# A minibinder against a Jiangella Phd/YefM family antitoxin

Target, a type II toxin-antitoxin system antitoxin (possibly a single domain of it): MSEMPVQDAKDHLSEVISRATSTGEVIYLTDHGERLAAIMPAERAAVLDGLLAVEEFEAEHGPIPVDEARKARDVLVREGVITD

Starting binder, 67 residues: MSLEEKKEKVIEVLRELAYKHIPKEMADEFISIAEKKLQQLVEVGATDEEFEELANAFLNFLGGGNQ

Predicted complex (target, then binder):
């Protein structure tokens, strides 16, 4: 788990961003040893944002099981869209 | 296949399932969210694995989780 003080990240922002994007790691920013924020690659943030949206939708509306979903998933696997 | 093409196929499947099985207004919202969030992955140049992670989350929501 990678972390650094906020001031260090501020002083070296371009290098910190380059490190996060090249390695794929999350870098926590600390102040007096407390983790306050994080820097991560944009694509990792986009996945997280989408997963949170699904969680929020489910929390509001509840799970909605659909019997035909397995067949639809099988089609997507056969077409190479997702892997099984 | 490009991520844009993969997104279009996932959305087509999600649309078919959602509008058949849940109220129109709820389906409208679900599909709007799915389109927007998957498009964000396309725009940032996500890997196939990152795309599949989110696509599976939307598919599992309608499939009741673990098949």
């Amino acid at each position: 788990m990678s972390e650094m003080p906020v001031q260090d990240a501020k002083d070296h922002l371009s290098e910190v961003i380059s490190r996060a994007t090249s390695t794929g790691e999350v870098i926590y920013l600390t102040d007096h040893g407390e983790r306050l924020a994080a820097i991560m690659p944009a694509e990792r943030a986009a996945v997280l944002d989408g997963l949170l949206a699904v969680e929020e939708f489910e929390a509001e509306h509840g799970p909605i099981p659909v019997d035909e979903a397995r067949k639809a998933r099988d089609v997507l696997v056969r077409e190479g869209v997702i892997t099984d | 296949m490009s991520l844009e093409e993969k997104k279009e196929k996932v959305i087509e499947v999600l649309r078919e399932l959602a509008y058949k099985h849940i109220p129109k207004e709820m389906a409208d919202e679900f599909i709007s969210i799915a389109e927007k969030k998957l498009q964000q992955l396309v725009e940032v140049g996500a890997t196939d694995e990152e795309f599949e992670e989110l696509a599976n989350a939307f598919l599992n929501f309608l499939g009741g989780g673990n098949q």

The site ran along the target's C-terminal half. It comprised a helical stretch from about Ala42 to His61, a loop containing Ile64 and Val66, a further helix carrying Ala69, Arg73 and Leu76, and a tail ending near Thr83. The binder met it with three helices.

All structures and binding effects described here were computed, and none was measured. Each candidate was built on and compared with the baseline, the best design up to that point.

## The target's long helix and the binder's tail

Predicted binding deteriorated after binder Glu29 to Met. In helix 2, the glutamate had rested against target Phe57 and hydrogen-bonded to target His61, despite lying near the like charge of target Glu60. Methionine kept the Phe57 contact and removed the repulsion, but gave up the hydrogen bond, which was apparently worth more. Glu29 stayed.

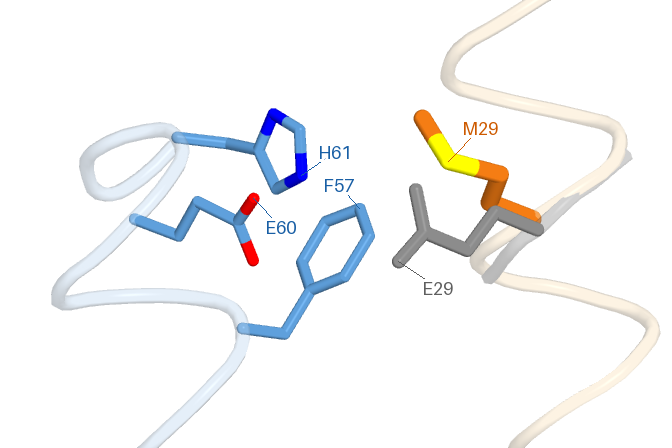
Binder Glu29 to Met near target Phe57, Glu60 and His61, with the old side chain in gray, the new one in orange and target residues in blue. Throughout, dashed lines are the polar contacts of just the one model drawn; a bond that most other predictions lack is treated as absent in the text.

For binder Phe61 to Val, the computed verdict was favorable. The helix 3 phenylalanine had lain against target Phe57, Glu58 and Ile64. Valine still touched Phe57 and Glu58, and its backbone now hydrogen-bonded to that of Ile64. Binder Ala57 also reached target Val54, and binder Leu62 reached Ile64. The smaller side chain probably let the helix settle closer, and this candidate became the baseline.

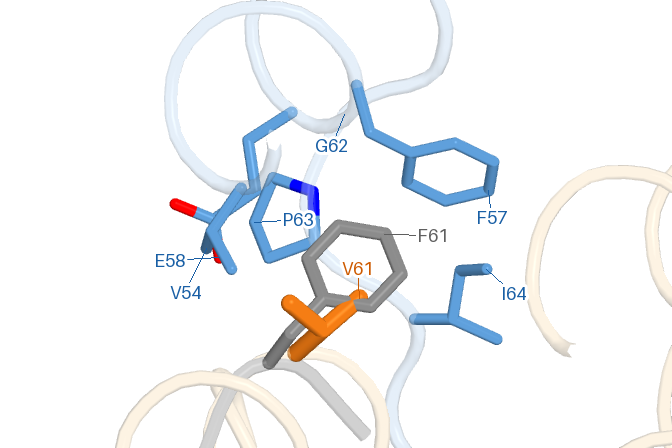
Binder Phe61 to Val among target Val54, Phe57, Glu58 and Ile64.

Binder Gly65 to Ser had no appreciable predicted effect. Neither residue held a lasting target contact from this position in the tail. Binder Met1 lost touch with target Val81 at no evident cost, and the baseline was unchanged.

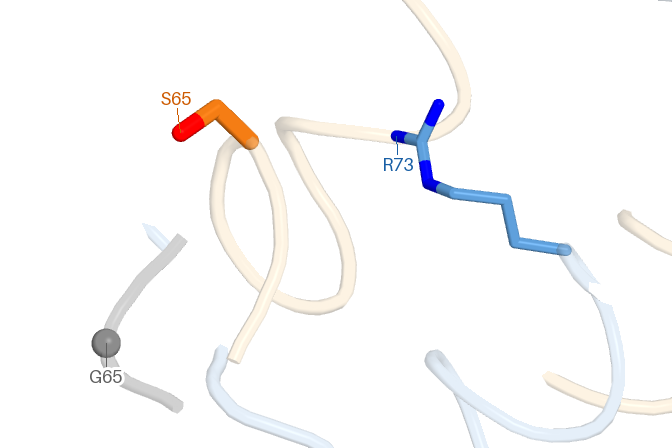
Binder Gly65 to Ser near target Arg73, with the old binder overlaid on the new pose.

Modelled binding deteriorated sharply after binder Leu54 to Phe. The leucine, in helix 3, had sat against target Gly50 and Leu51, where glycine's lack of a side chain allows a close approach. The variant could not be placed reliably on the target, so its contacts were unknown. A rigid ring was plausibly too bulky here, and Leu54 was retained.

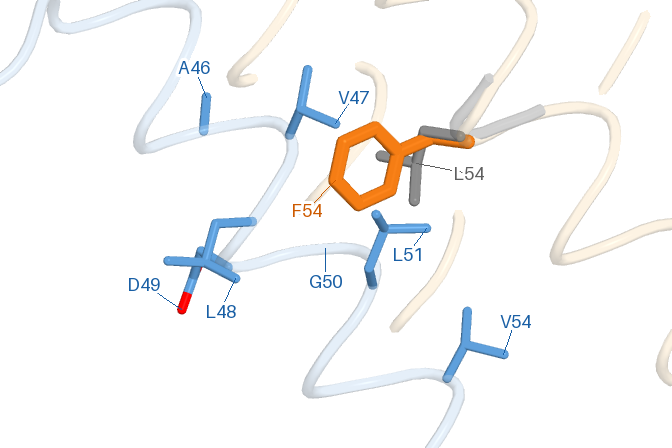
Binder Leu54 to Phe near target Gly50, Leu51 and Val54, with the variant overlaid on the earlier pose.

The predicted verdict on binder Asn66 to Glu was neutral. This tail position had no consistent partner before or after, leaving the new charge little to act on. Binder Lys20 gained packing with target Glu68 while binder Leu62 lost it with target Ile64. The substitution was not adopted.

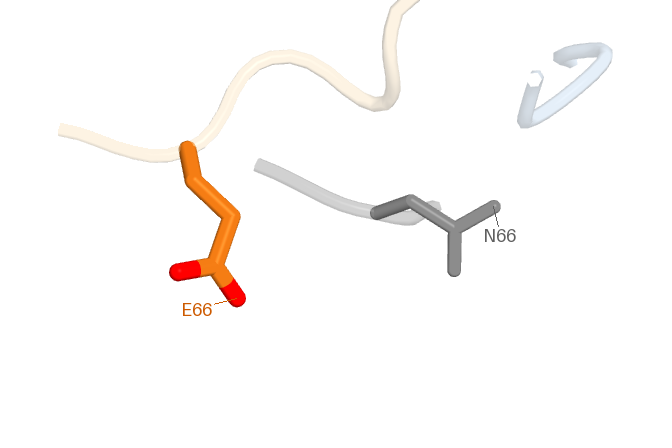
Binder Asn66 to Glu, with the old binder overlaid on the new pose and no target residue near enough to show.

## Binder helix 2 and the loop before it

Binder Phe30 to Ile made little difference to computed binding. Both side chains leaned on target Phe57, while binder Met26 shifted from that ring to target Ile64. An aliphatic group seemed to serve about as well as an aromatic one. The baseline kept Phe30.

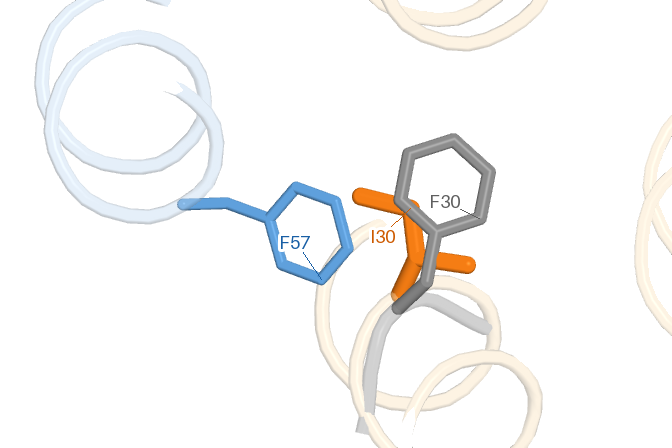
Binder Phe30 to Ile beside target Phe57.

Predicted binding remained comparable after binder Gln40 to Arg. Glutamine had only grazed target Ala46 and Asp49, and arginine grazed Ala46 alone. The positive charge formed no salt bridge with Asp49, which may explain the lack of benefit. Gln40 stayed.

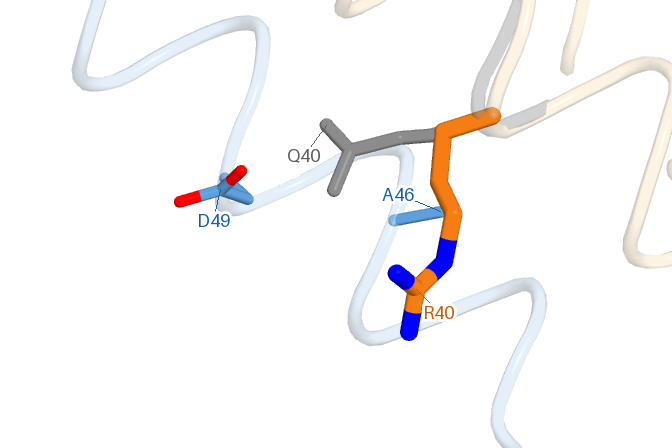
Binder Gln40 to Arg near target Ala46 and Asp49.

For binder Phe30 to Asn, the modelled verdict was unfavorable. Asparagine still reached target Phe57, but binder Met26 lost that ring and binder Leu62 lost target Ile64. Since isoleucine had been tolerated, the likely problem was a small polar amide covering a hydrophobic surface poorly. The candidate was dropped.

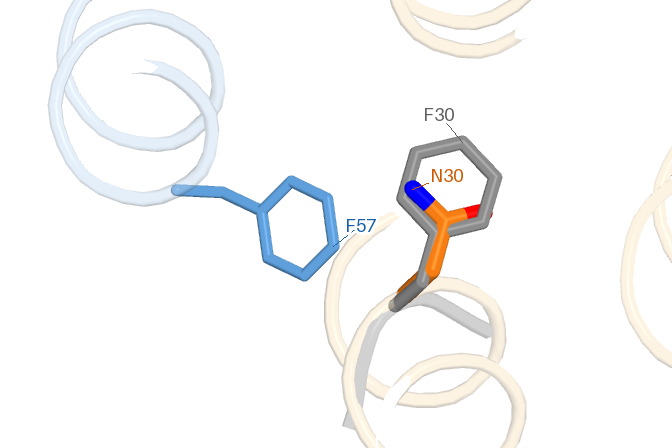
Binder Phe30 to Asn beside target Phe57.

Binder Leu41 to Pro had essentially no predicted effect. Leucine had covered target Ala46 and Val47, whereas proline met only Ala46, and binder Glu50 also lost Val47. Proline usually disrupts helices, and the contacts did not explain why it was tolerated. The baseline kept leucine.

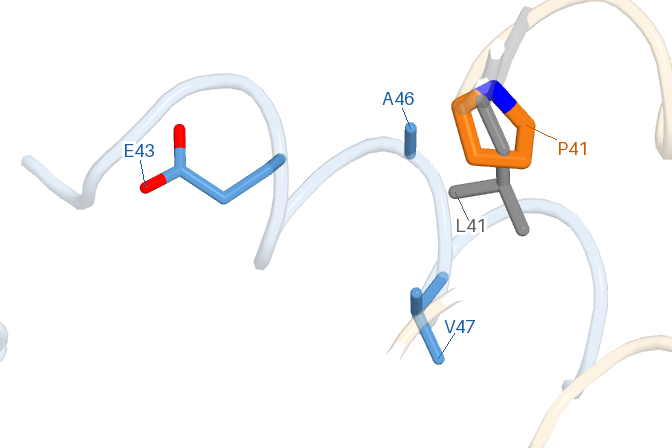
Binder Leu41 to Pro near target Glu43, Ala46 and Val47.

Computed binding remained comparable after binder Ile22 to Trp. From the loop before helix 2, isoleucine had touched target Ile64, and the larger tryptophan reached target Phe57 as well. However, the backbone hydrogen bond between binder Val61 and Ile64 disappeared, possibly cancelling that gain. Ile22 was retained.

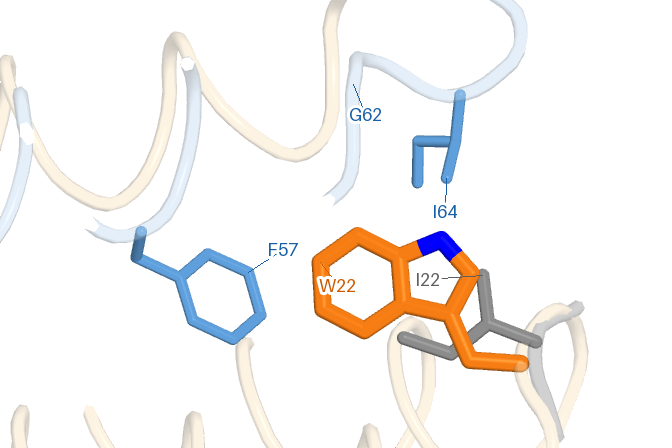
Binder Ile22 to Trp near target Phe57 and Ile64.

## Binder helix 3 and its approach

The predicted verdict on binder Val61 to Arg was strongly unfavorable. Arginine formed a salt bridge with target Glu58 and touched target Val54. It gave up valine's contact with target Phe57 and the backbone bond to target Ile64, and binder Ala57 came away from Val54. Together with the phenylalanine result, this suggested that a compact nonpolar residue mattered more here than charge pairing. Val61 stayed.

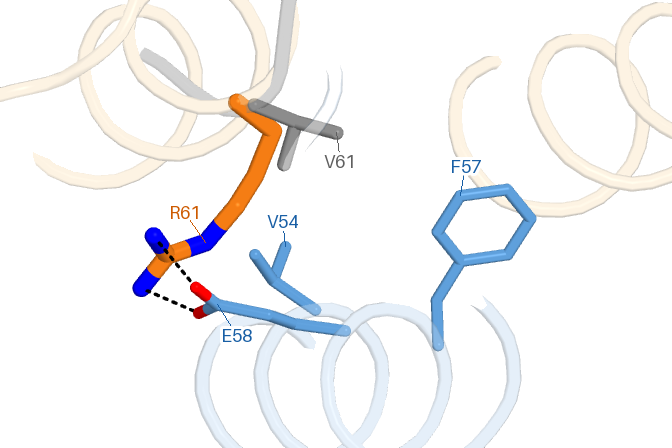
Binder Val61 to Arg among target Val54, Phe57 and Glu58.

Binder Glu52 to Ala together with Leu59 to Asn was predicted to be unfavorable. Alanine kept the contact with target Ile82 but lost the hydrogen bonds to target Thr83. Asparagine still met target Arg73 but no longer covered target Leu76, and binder Asn60 lost its hydrogen bond to Arg73. Either substitution could have been responsible, and neither was kept.

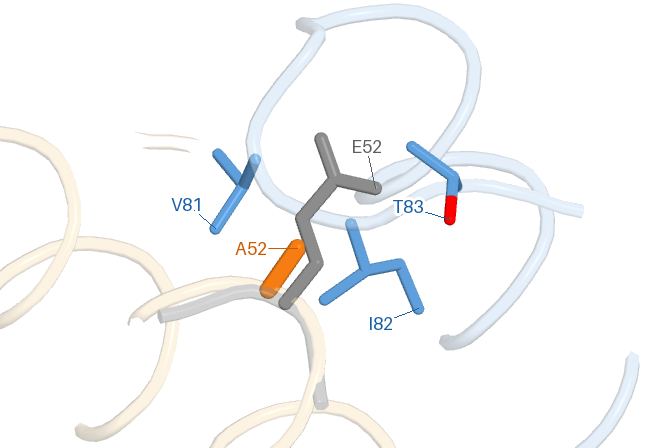
Binder Glu52 to Ala near target Val81, Ile82 and Thr83.

Modelled binding deteriorated after binder Leu59 to His alone. Histidine lay against target Ala69 and Arg73 and hydrogen-bonded to their backbone, but like asparagine it left target Leu76. Binder Glu52 lost its bond to the backbone of target Thr83, and binder Asn60 its bond to Arg73. The new polar contacts apparently could not replace leucine's hydrophobic fit, so Leu59 remained.

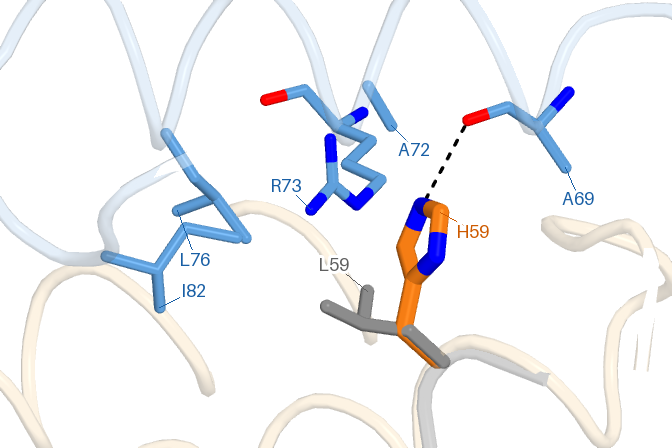
Binder Leu59 to His near target Ala69, Arg73 and Leu76.

For binder Ala46 to Ile, the computed verdict was unfavorable. In the loop before helix 3, alanine had just brushed target Glu43. Isoleucine reached target Val47, but binder Val44 lost target Ala42 and binder Glu50 moved off Glu43. Although that relieved a like-charge pairing, the added bulk seemed to displace useful neighboring contacts. Ala46 was retained.

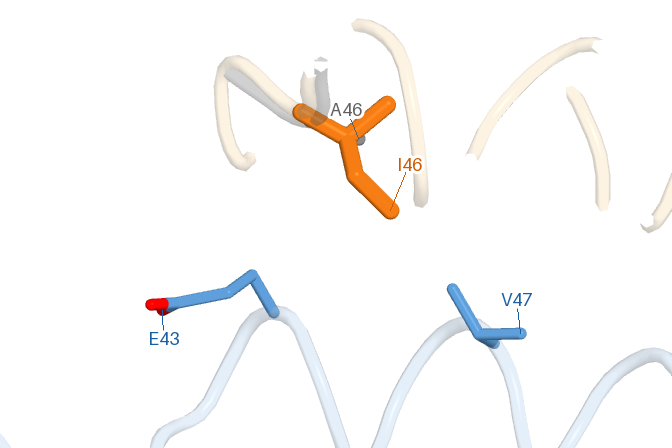
Binder Ala46 to Ile near target Glu43 and Val47.

Binder Leu41 to Lys together with Leu54 to Ile was predicted to be strongly unfavorable. The leucines had covered target Ala46 and Val47, and target Gly50 and Leu51, respectively. No dependable arrangement of the complex emerged. A charge on a nonpolar patch or a differently branched side chain in a snug site could each have been the cause. The baseline stood.

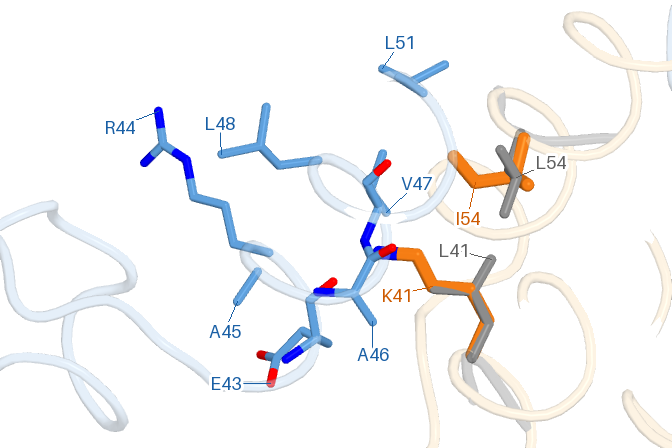
Binder Leu41 to Lys and Leu54 to Ile near target Ala46, Val47 and Leu51, with the variant overlaid on the earlier pose.

## The edges of the interface

Predicted binding improved after binder Gly63 to Val. At the end of helix 3, glycine had made only glancing contact with target Ile64 and Ala69. Valine settled against Ala69, and binder Met26 gained Ile64. Binder Leu59 and Asn60 both lost their contacts with target Arg73, but the added nonpolar packing presumably outweighed this. The candidate became the baseline.

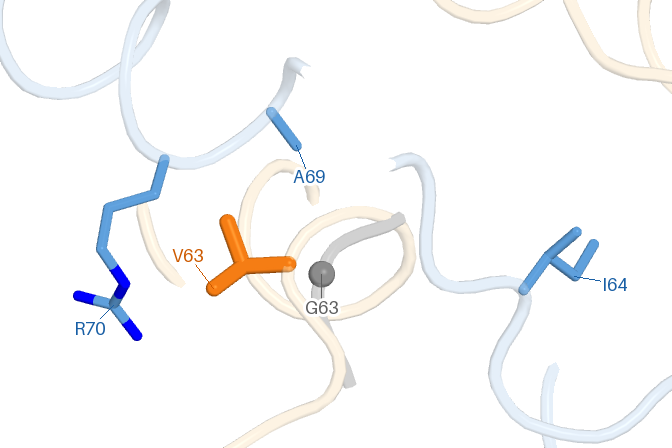
Binder Gly63 to Val near target Ile64, Ala69 and Arg70.

The modelled verdict on binder Val44 to Lys together with Glu53 to Leu was strongly unfavorable. Lysine kept valine's contacts with target Ala42 and Glu43 without forming a salt bridge. Leucine scarcely reached target Val47 and Leu51, on which the glutamate had rested. Binder Lys37 also lost packing with target Asp49, and binder Gln40 lost a hydrogen bond to it. This end of the interface seemed to loosen, though the substitutions' roles could not be separated. Both were discarded.

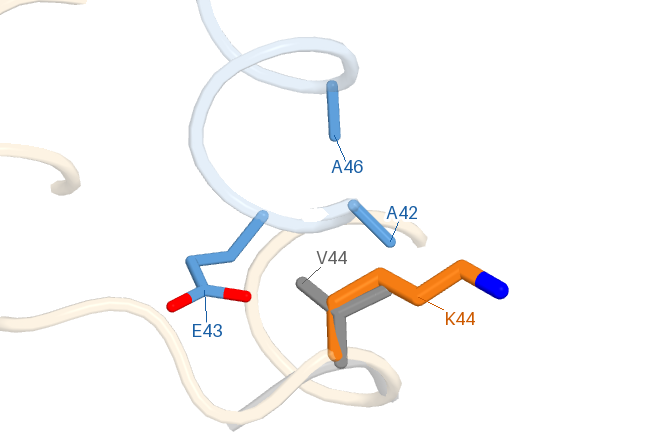
Binder Val44 to Lys near target Ala42, Glu43 and Ala46.

Binder Thr47 to Ser had no notable predicted effect. Neither residue engaged the target persistently from this loop position, so removing a methyl group probably changed little. Thr47 stayed.

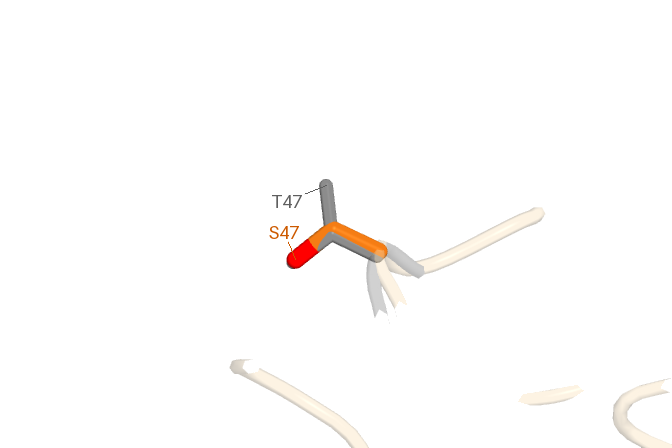
Binder Thr47 to Ser, with no target residue near enough to show.

Computed binding improved after binder Met26 to Ile together with Glu52 to Ser. Isoleucine kept methionine's contacts with target Phe57 and His61 but lost target Ile64. Serine preserved glutamate's packing on target Ile82 and Thr83 and, unlike alanine, its hydrogen bonds to Thr83. Binder Asn56 gained a bond to the Thr83 backbone, while the salt bridge from binder Lys9 to target Glu79 was lost. The shorter serine may have let the target's tail approach more closely, but neither substitution could be credited alone. Both entered the baseline.

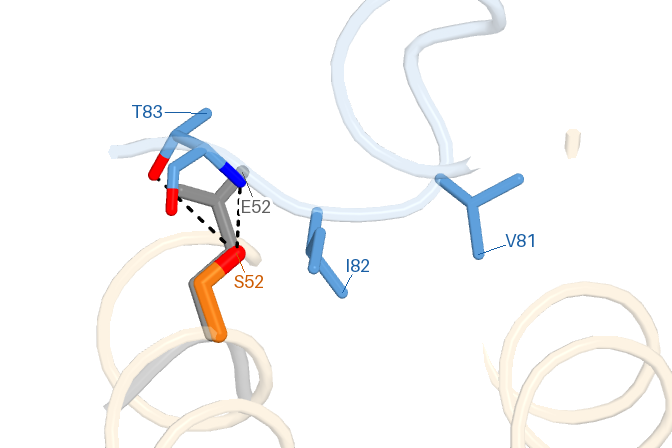
Binder Glu52 to Ser near target Val81, Ile82 and Thr83.

## The resulting interface

The best design carried Met26 to Ile, Glu52 to Ser, Phe61 to Val and Gly63 to Val. It was predicted to bind far better than the starting binder, and its interface was modelled with confidence.

Final binder: MSLEEKKEKVIEVLRELAYKHIPKEIADEFISIAEKKLQQLVEVGATDEEFSELANAFLNVLVGGNQ

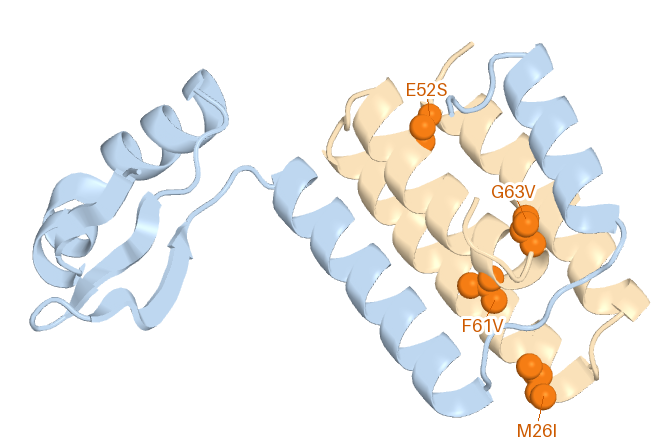
The final complex, with the target in pale blue, the binder in pale orange and side chains differing from the start as orange spheres.

The predictions favored closely fitted nonpolar side chains along the target's helices. On the binder, this meant leucine at 54 against target Gly50 and Leu51, a sizeable hydrophobe at 30 against target Phe57, and leucine at 59 against target Leu76. Compact valines suited binder position 61, beside target Phe57 with its backbone bonded to target Ile64, and position 63, against target Ala69.

The favored polar contacts were binder Glu29 with target His61 and, less certainly, a hydrogen-bonding residue such as serine at binder position 52 with target Thr83. Binder positions 47, 65 and 66 appeared indifferent to the substitutions tried. The predictions argued against extra bulk at binder positions 46 and 54, small polar replacements at 30, polar ones at 59, and a long charged side chain at 61, even one that formed a salt bridge.